A binder for this site on a squalene/phytoene synthase family protein from Betaproteobacteria faced a mixed chemical problem. The largely helical surface set aliphatic and aromatic side chains, which favor burial, among lysines and an arginine, whose charged ends need water or a polar partner.

Target sequence: DKMGLALQLTNIIRDVGEDARQGRIYLPIEEMQKFDVPANVIMQCKPTDNFAKLMQFQVDRARETYREAMLLLPAADKKSQKVGLIMSAIYYALLNEIDRDGAQNVLTYKIAIPSPRKKRIALKTWLFGFKP

Starting binder, an 80-residue miniprotein: SDEEDEEYELTLRKGNKEYRFTVSGDEDDIAAQIYRALKMVADDDDEIEDFLEKLAKSDLDEEVYSDDDDDFSLRLKKLN

A model of the two together, with the target as the first chain:
Amino acid sequence: DKMGLALQLTNIIRDVGEDARQGRIYLPIEEMQKFDVPANVIMQCKPTDNFAKLMQFQVDRARETYREAMLLLPAADKKSQKVGLIMSAIYYALLNEIDRDGAQNVLTYKIAIPSPRKKRIALKTWLFGFKP
Amino acid sequence: SDEEDEEYELTLRKGNKEYRFTVSGDEDDIAAQIYRALKMVADDDDEIEDFLEKLAKSDLDEEVYSDDDDDFSLRLKKLN
């Protein structure tokens, strides 16, 4: 479903640098070619302006995917899927932090949401729902 | 504008003790206040995490109870 895709996209974005250091790239090759980002830029941790543009595209698409997922989710399912929605809200907050920090930085280090903030997001989402 | 923020009575129970708080404001304010109250009452962050997992699986939108005296429970009641 669309929410599962949004979570997957967020994981791929967060992990670009870590995956590269393990010899893997999960970004679509077609998109890397479109933005003129060769694999060695990623594998050798050499972020370029084109890499930054590629990563902004990834973030923008992930954000839109969250919004689409919530628009498609029936109201009855929002109550029955609270555990999933809490997880989605936490991942969405992570995506926003990656965006604020500068998405190209995922090549160098991995951003995490502090545990107290995750707990506040969980409470907010449980009480008021997830609203991307 | 004179739009009123929401106001709730928060009741936390742990063992034979009961703690009551008034929490108010927008959604982020209320969530933060509830979290701070949980921090004041719980033994550690693991207890809070365990409780929040139970809360996430609950069918109740506004209120969670436990009848076990050793359990941690929460009640949230909207004030008019």
């Amino acid at each position: 479903d669309k929410m599962g895709l949004a979570l997957q996209l967020t994981n791929i974005i967060r992990d670009v640098g870590e995956d590269a250091r393990q010899g893997r790239i999960y970004l679509p090759i077609e998109e890397m070619q479109k933005f003129d980002v060769p694999a060695n830029v990623i594998m050798q941790c050499k972020p370029t302006d084109n890499f930054a543009k590629l990563m902004q595209f990834q973030v923008d698409r992930a954000r839109e995917t969250y919004r689409e997922a919530m628009l498609l989710l029936p109201a009855a399912d929002k109550k029955s899927q609270k555990v999933g929605l809490i997880m989605s809200a936490i991942y969405y907050a992570l995506l926003n932090e990656i965006d604020r920090d500068g998405a190209q930085n995922v090549l160098t280090y991995k951003i995490a949401i502090p545990s107290p903030r995750k707990k506040r997001i969980a409470l907010k989402t449980w009480l008021f729902g997830f609203k991307p | 504008s004179d739009e009123e923020d929401e106001e709730y009575e928060l009741t936390l129970r742990k063992g034979n003790k009961e703690y009551r708080f008034t929490v108010s404001g927008d959604e982020d304010d209320i969530a933060a206040q509830i979290y701070r109250a949980l921090k004041m009452v719980a033994d550690d962050d693991d207890e809070i995490e365990d409780f929040l997992e139970k809360l996430a699986k609950s069918d109740l939108d506004e209120e969670v109870y436990s009848d076990d005296d050793d359990d941690f429970s929460l009640r949230l009641k909207k004030l008019n």

All structures and outcomes were computed rather than measured, with binding predicted from a model's assessment of the interface. Every substitution was made in the binder, and each variant was built on and compared with the running best, initially the starting design.

## Variant 1

Tyr35→Trp/Leu52→Ala/Leu76→Ile was far inferior by the score and yielded no reliable binding pose. Previously, Tyr35 in helix 1 had lain against target Pro116, Lys119, Arg120 and Leu123. Leu52 in helix 2 had met target Lys119 and Leu123, and Leu76 in strand 3 had met target Leu127. Three packing residues changed shape together, so none could be singled out.

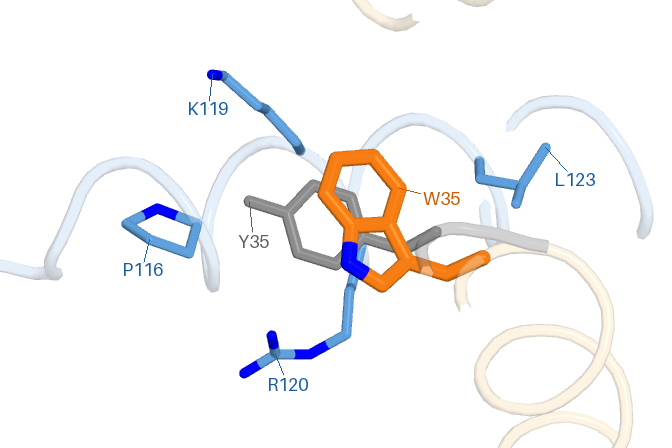
Tyr35→Trp beside target Pro116, Lys119, Arg120 and Leu123, with the old side chain gray, the new one orange and target residues blue. These views use one predicted model apiece and draw its polar contacts as dashes; some don't hold up in repeat predictions, and the text doesn't count them.

## Variant 2

Lys54→Ala proved superior by the score and became the running best. Neither residue at this helix 2 position made a persistent target contact, so the contacts did not explain the gain. Alanine may have stabilized the helix, or removing a positive charge may have suited the basic site.

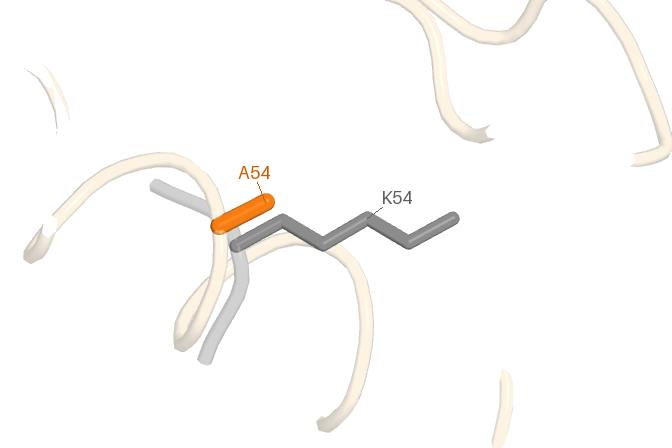
Lys54→Ala, with no target residue close enough to draw.

## Variant 3

Tyr8→Phe/Asp28→Glu/Ile30→Tyr scored as far inferior, and the complex could not be modelled with confidence. Tyr8 in strand 1 had only grazed target Phe128. In helix 1, Asp28 had formed a salt bridge with target Lys124, and Ile30 had rested against target Phe128. A longer acid or a bulkier ring could have disrupted this fit, but neither was tested alone.

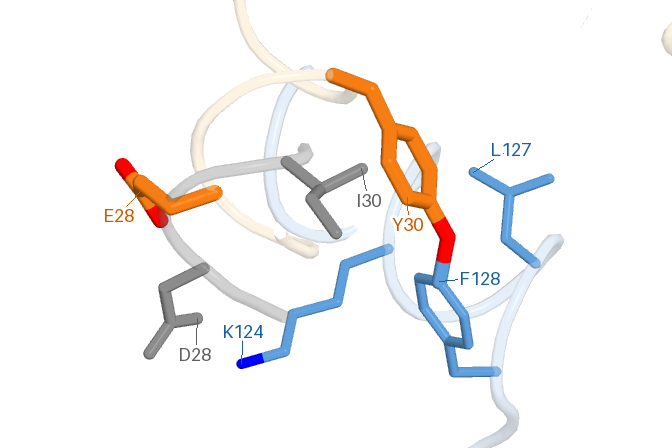
Asp28→Glu/Ile30→Tyr with target Lys124, Leu127 and Phe128.

## Variant 4

Asp61→Asn left the score essentially unchanged and was not kept. The loop aspartate had marginal contact with target Lys79 and Trp126, and asparagine had no lasting contact. This peripheral charge appeared to contribute little.

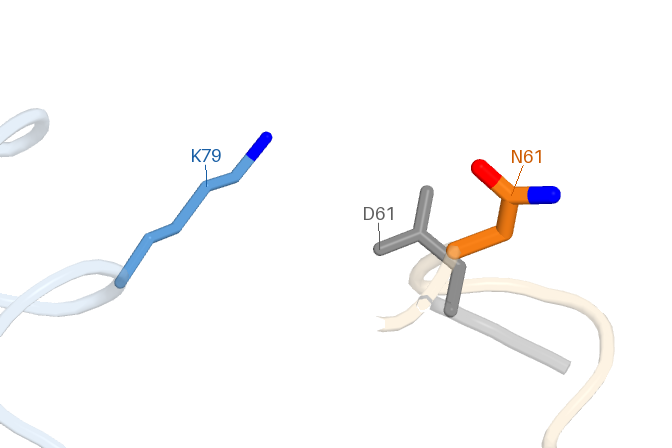
Asp61→Asn near target Lys79.

## Variant 5

By the score, Tyr35→Phe was far inferior. The helix 1 ring still lay against target Pro116, Lys119 and Arg120. Elsewhere, binder Glu49 gained contact with target Lys119, while binder Glu27 lost its contact with target Lys124. Since only a hydroxyl had been removed, that group seemed important, perhaps as a polar tip among basic side chains, although no hydrogen bond was identified.

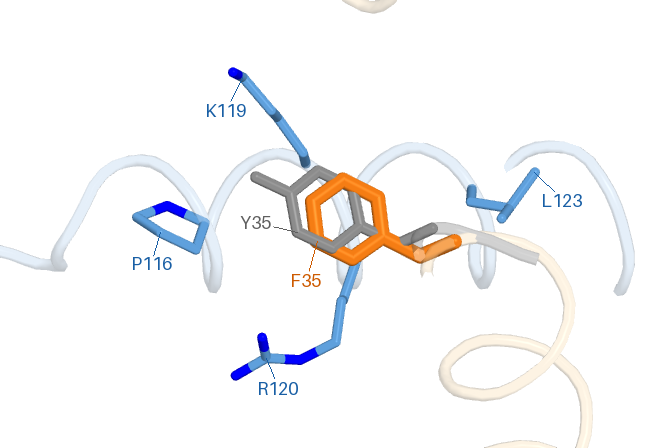
Tyr35→Phe with target Pro116, Lys119, Arg120 and Leu123.

## Variant 6

Ala31→Trp/Ile34→Val/Glu49→Pro gave a far inferior score and no dependable docked structure. In helix 1, Ala31 had sat against target Leu123 and Lys124, with Ile34 also touching that leucine. Glu49 in helix 2 had lacked a stable contact. Crowding by tryptophan, lost packing with valine and helix distortion by proline were all plausible causes.

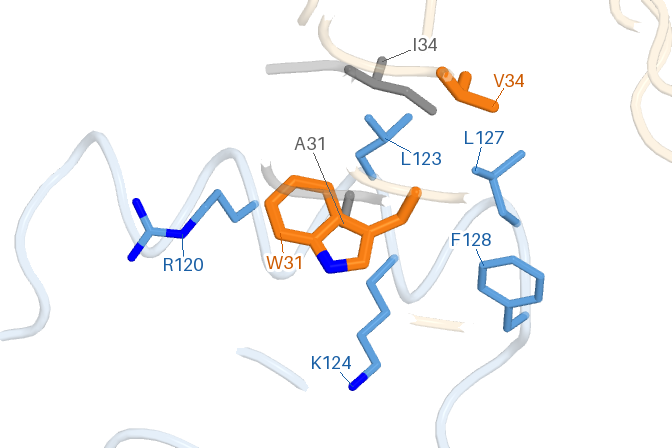
Ala31→Trp/Ile34→Val with target Arg120, Leu123, Lys124, Leu127 and Phe128.

## Variant 7

Ala56→Gly was inferior by the score. The alanine in helix 2 had contacted target Val83, whereas glycine only brushed target Val83 and Ile86. Removing the methyl probably cost a small hydrophobic contact and made the helix more flexible.

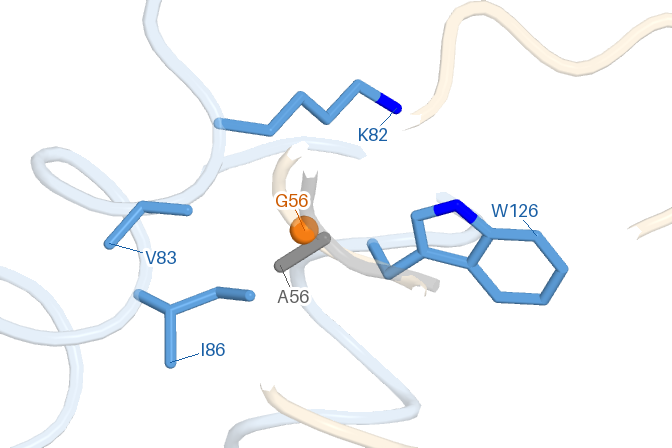
Ala56→Gly with target Lys82, Val83, Ile86 and Trp126.

## Variant 8

With Tyr35→Phe/Glu49→Ala/Leu60→Ala, the design was far inferior by the score and its placement became uncertain. Tyr35 had engaged target Pro116, Lys119 and Arg120, Glu49 had no regular partner, and Leu60 in a loop had skimmed target Trp126. Tyr35→Phe had been strongly unfavorable alone and could account for much of the decline.

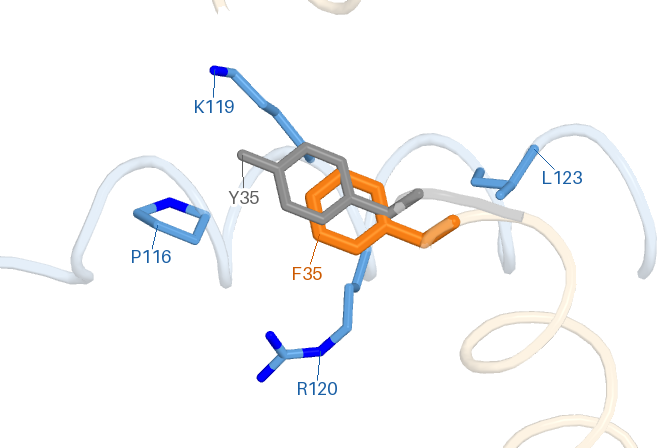
Tyr35→Phe with target Pro116, Lys119, Arg120 and Leu123.

## Variant 9

Leu60→Pro was superior by the score and was carried forward. Where leucine had scarcely reached target Trp126, proline nestled against both Trp126 and Leu127. Binder Ser58 gained hydrogen bonds to target Trp126, including one involving backbone, and binder Tyr8 gained contact with target Leu127. Proline's restricted backbone may have held the loop in a shape that complemented these hydrophobic residues.

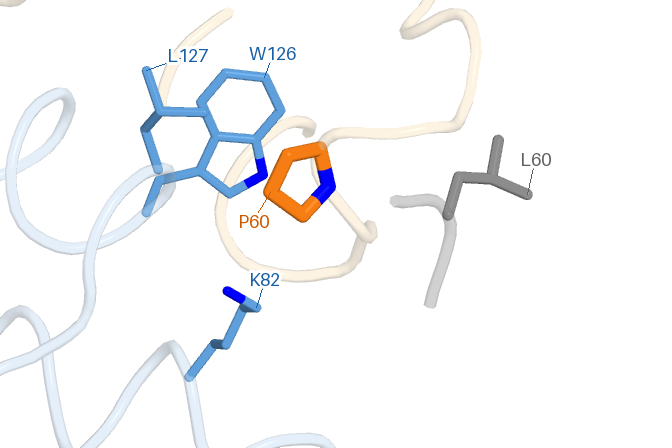
Leu60→Pro with target Lys82, Trp126 and Leu127, the old binder being superimposed on the new pose.

## Variant 10

The score rated Leu52→Met superior, making it the running best. Both side chains reached from helix 2 to target Lys119 and Leu123, so no new partner accounted for the gain. The flexible, unbranched methionine may have fitted better against the leucine and the lysine's hydrocarbon stem.

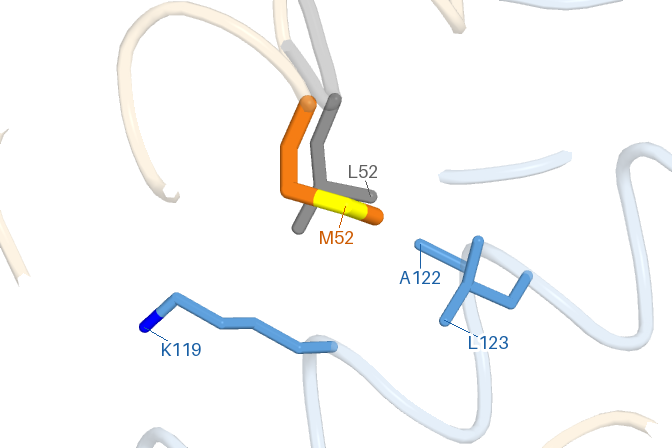
Leu52→Met with target Lys119, Ala122 and Leu123.

## Variant 11

Glu6→Tyr/Ile48→Leu/Leu55→Ile was superior by the score, and all three substitutions were retained. At loop position 6, tyrosine settled against target Phe128, which glutamate had hardly reached. In helix 2, Leu48 preserved the contact with target Lys119, while Ile55 kept the packing and backbone hydrogen bond with target Trp126 and added Leu123.

Binder Tyr35 lost contact with target Leu123, and binder Ser58 kept only its backbone hydrogen bond to target Trp126. Broader hydrophobic coverage plausibly outweighed these losses, though the individual contributions were unresolved.

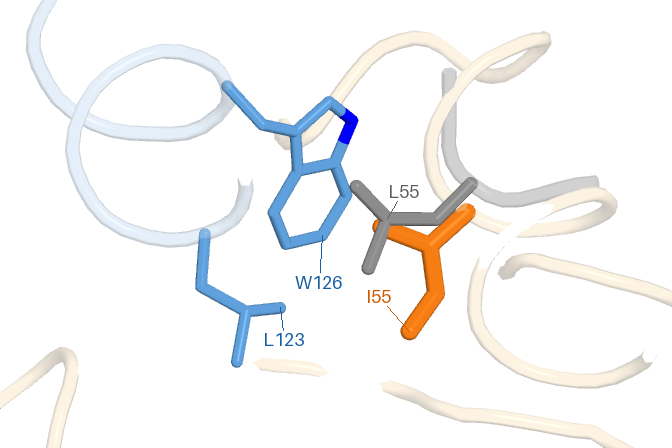
Leu55→Ile with target Leu123 and Trp126.

## Variant 12

Glu63→Ala made no appreciable difference to the score and was set aside. Neither side chain at this loop position consistently engaged the target, suggesting that the charge was dispensable.

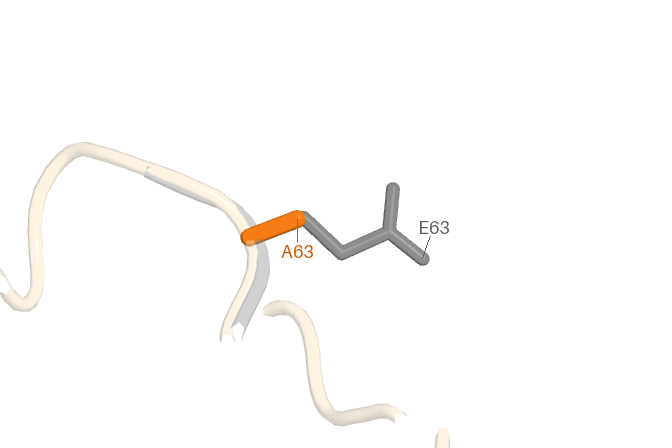
Glu63→Ala, with no target residue within drawing range.

## Variant 13

Asp50→Gln/Ala56→Leu/Ser58→Thr scored about level with the running best, which stood. In helix 2, position 50 remained without a partner, while Leu56 replaced alanine's glancing contacts with packing against target Ile86, Ala122 and Trp126. Thr58 preserved the loop's backbone hydrogen bond to target Trp126. Binder Ile55 and Val64 lost contact with target Leu123 and Trp126, respectively, possibly offsetting the added packing.

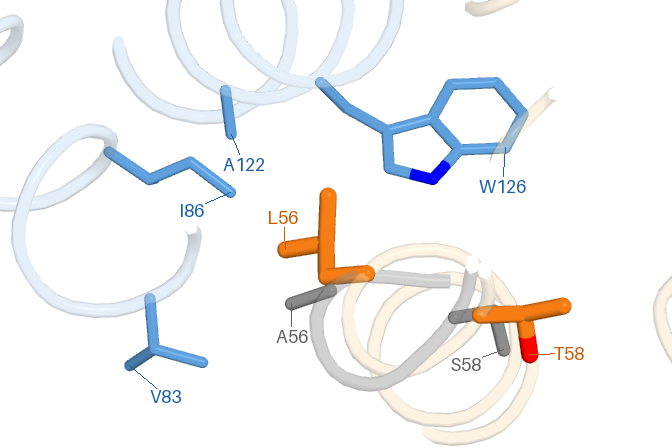
Ala56→Leu/Ser58→Thr with target Val83, Ile86, Ala122 and Trp126.

## Variant 14

Ala56→Leu alone was also comparable by the score and was not adopted. Leucine again met target Ile86, Ala122 and Trp126, where alanine had lightly touched target Lys82, Val83, Ile86 and Trp126. Taken with the glycine result, this suggested that the position benefited from a helix-favoring side chain but gained nothing from extra bulk.

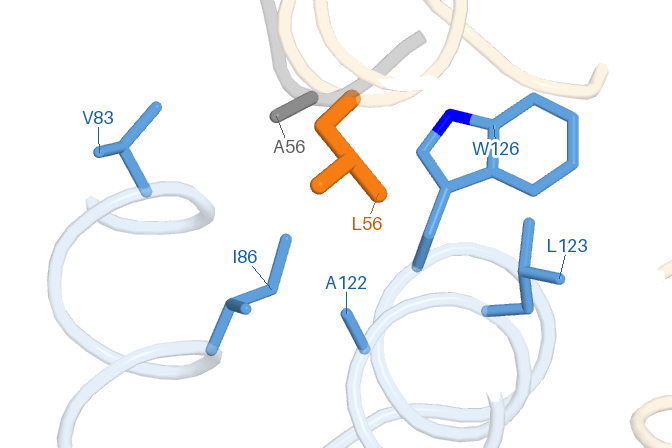
Ala56→Leu with target Val83, Ile86, Ala122, Leu123 and Trp126.

## Variant 15

For Asn16→Gly, the score was about the same, and asparagine was retained. This loop position had no sustained target contact in either form and apparently tolerated the added flexibility.

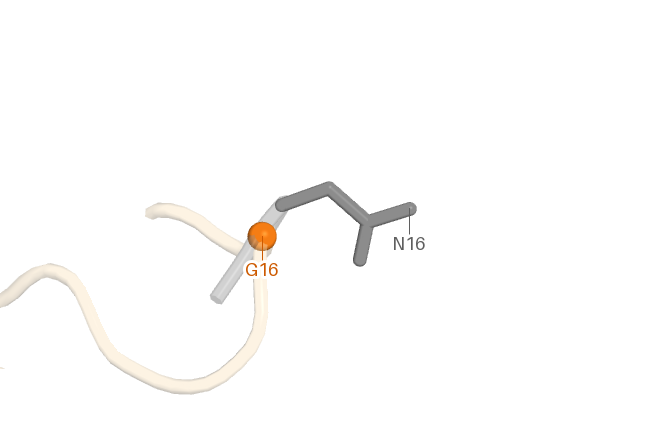
Asn16→Gly, with no target residue near enough to show.

## Variant 16

Tyr8→Phe/Leu48→Lys/Asp59→Ala came out inferior by the score. Phe8 maintained the contact with target Leu127, and binder Tyr35 regained target Leu123. However, Lys48 lost the leucine's contact with target Lys119, and Ala59 exchanged a loop salt bridge to target Lys79 for a faint touch on Trp126. Adding a positive charge and removing a negative one probably suited this basic surface poorly, although neither change was isolated.

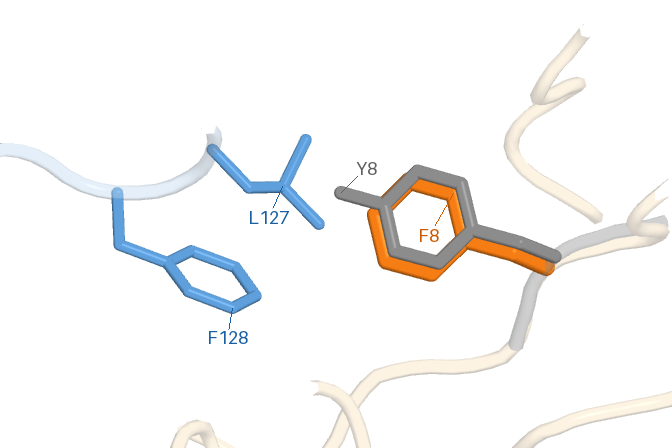
Tyr8→Phe with target Leu127 and Phe128.

## Variant 17

On its own, Ala31→Trp was far inferior by the score, leaving no credible pose. Alanine had fitted against target Leu123 and Lys124, where a large indole probably prevented helix 1 from approaching closely. This substitution may also have been sufficient to explain variant 6.

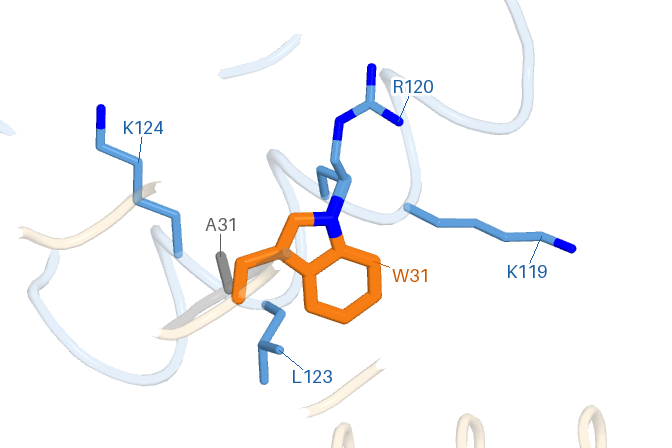
Ala31→Trp with target Lys119, Arg120, Leu123 and Lys124.

## Variant 18

Tyr65→Phe was effectively neutral by the score and was not carried forward. Neither ring at this loop position held a target contact. Unlike the hydroxyl of binder Tyr35, this one appeared expendable.

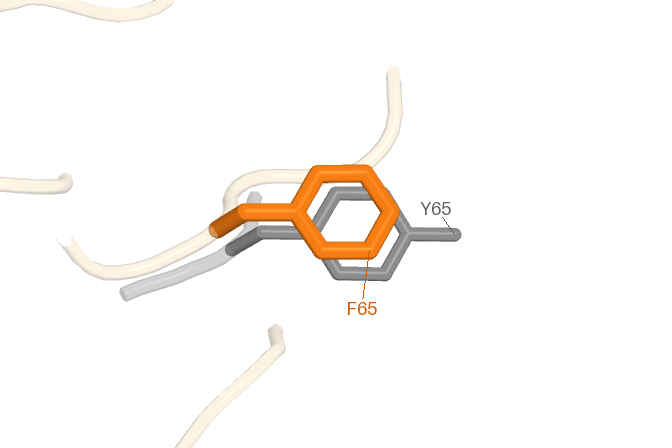
Tyr65→Phe, with no target residue close enough to draw.

## Final design and site requirements

The overall best was variant 11, which carried Glu6→Tyr/Ile48→Leu/Leu52→Met/Lys54→Ala/Leu55→Ile/Leu60→Pro. It was far superior to the starting design by the score, and its interface was predicted with confidence.

Final sequence: SDEEDYEYELTLRKGNKEYRFTVSGDEDDIAAQIYRALKMVADDDDELEDFMEAIAKSDPDEEVYSDDDDDFSLRLKKLN

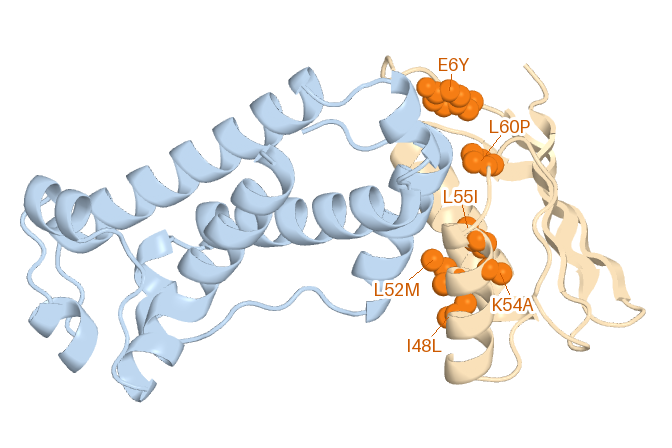
The final complex, with the target pale blue, the binder pale orange and side chains that differ from the start as orange spheres.

The predictions favored hydrophobic coverage of target Leu123, Trp126, Leu127 and Phe128. Binder Ile34, Leu38, Met52 and Ile55 surrounded the first of these, while Pro60, Val64, Leu76 and Tyr8 covered the Trp126–Leu127 patch, and Tyr6 and Ile30 met Phe128. Binder residues 55 and 58 added backbone hydrogen bonds with target Trp126.

Acidic side chains complemented the surrounding lysines: binder Glu27, Asp28, Glu49 and Asp59 paired with target Lys131, Lys124, Lys119 and Lys79, respectively, although no pair was tested in isolation.

The clearest predicted preferences in the binder were a small residue at 31, tyrosine at 35, methionine at 52, alanine over lysine at 54 and proline at 60. The predictions argued against bulk at 31, loss of the hydroxyl at 35, glycine at 56 and, less certainly, lysine at 48 combined with loss of the acid at 59.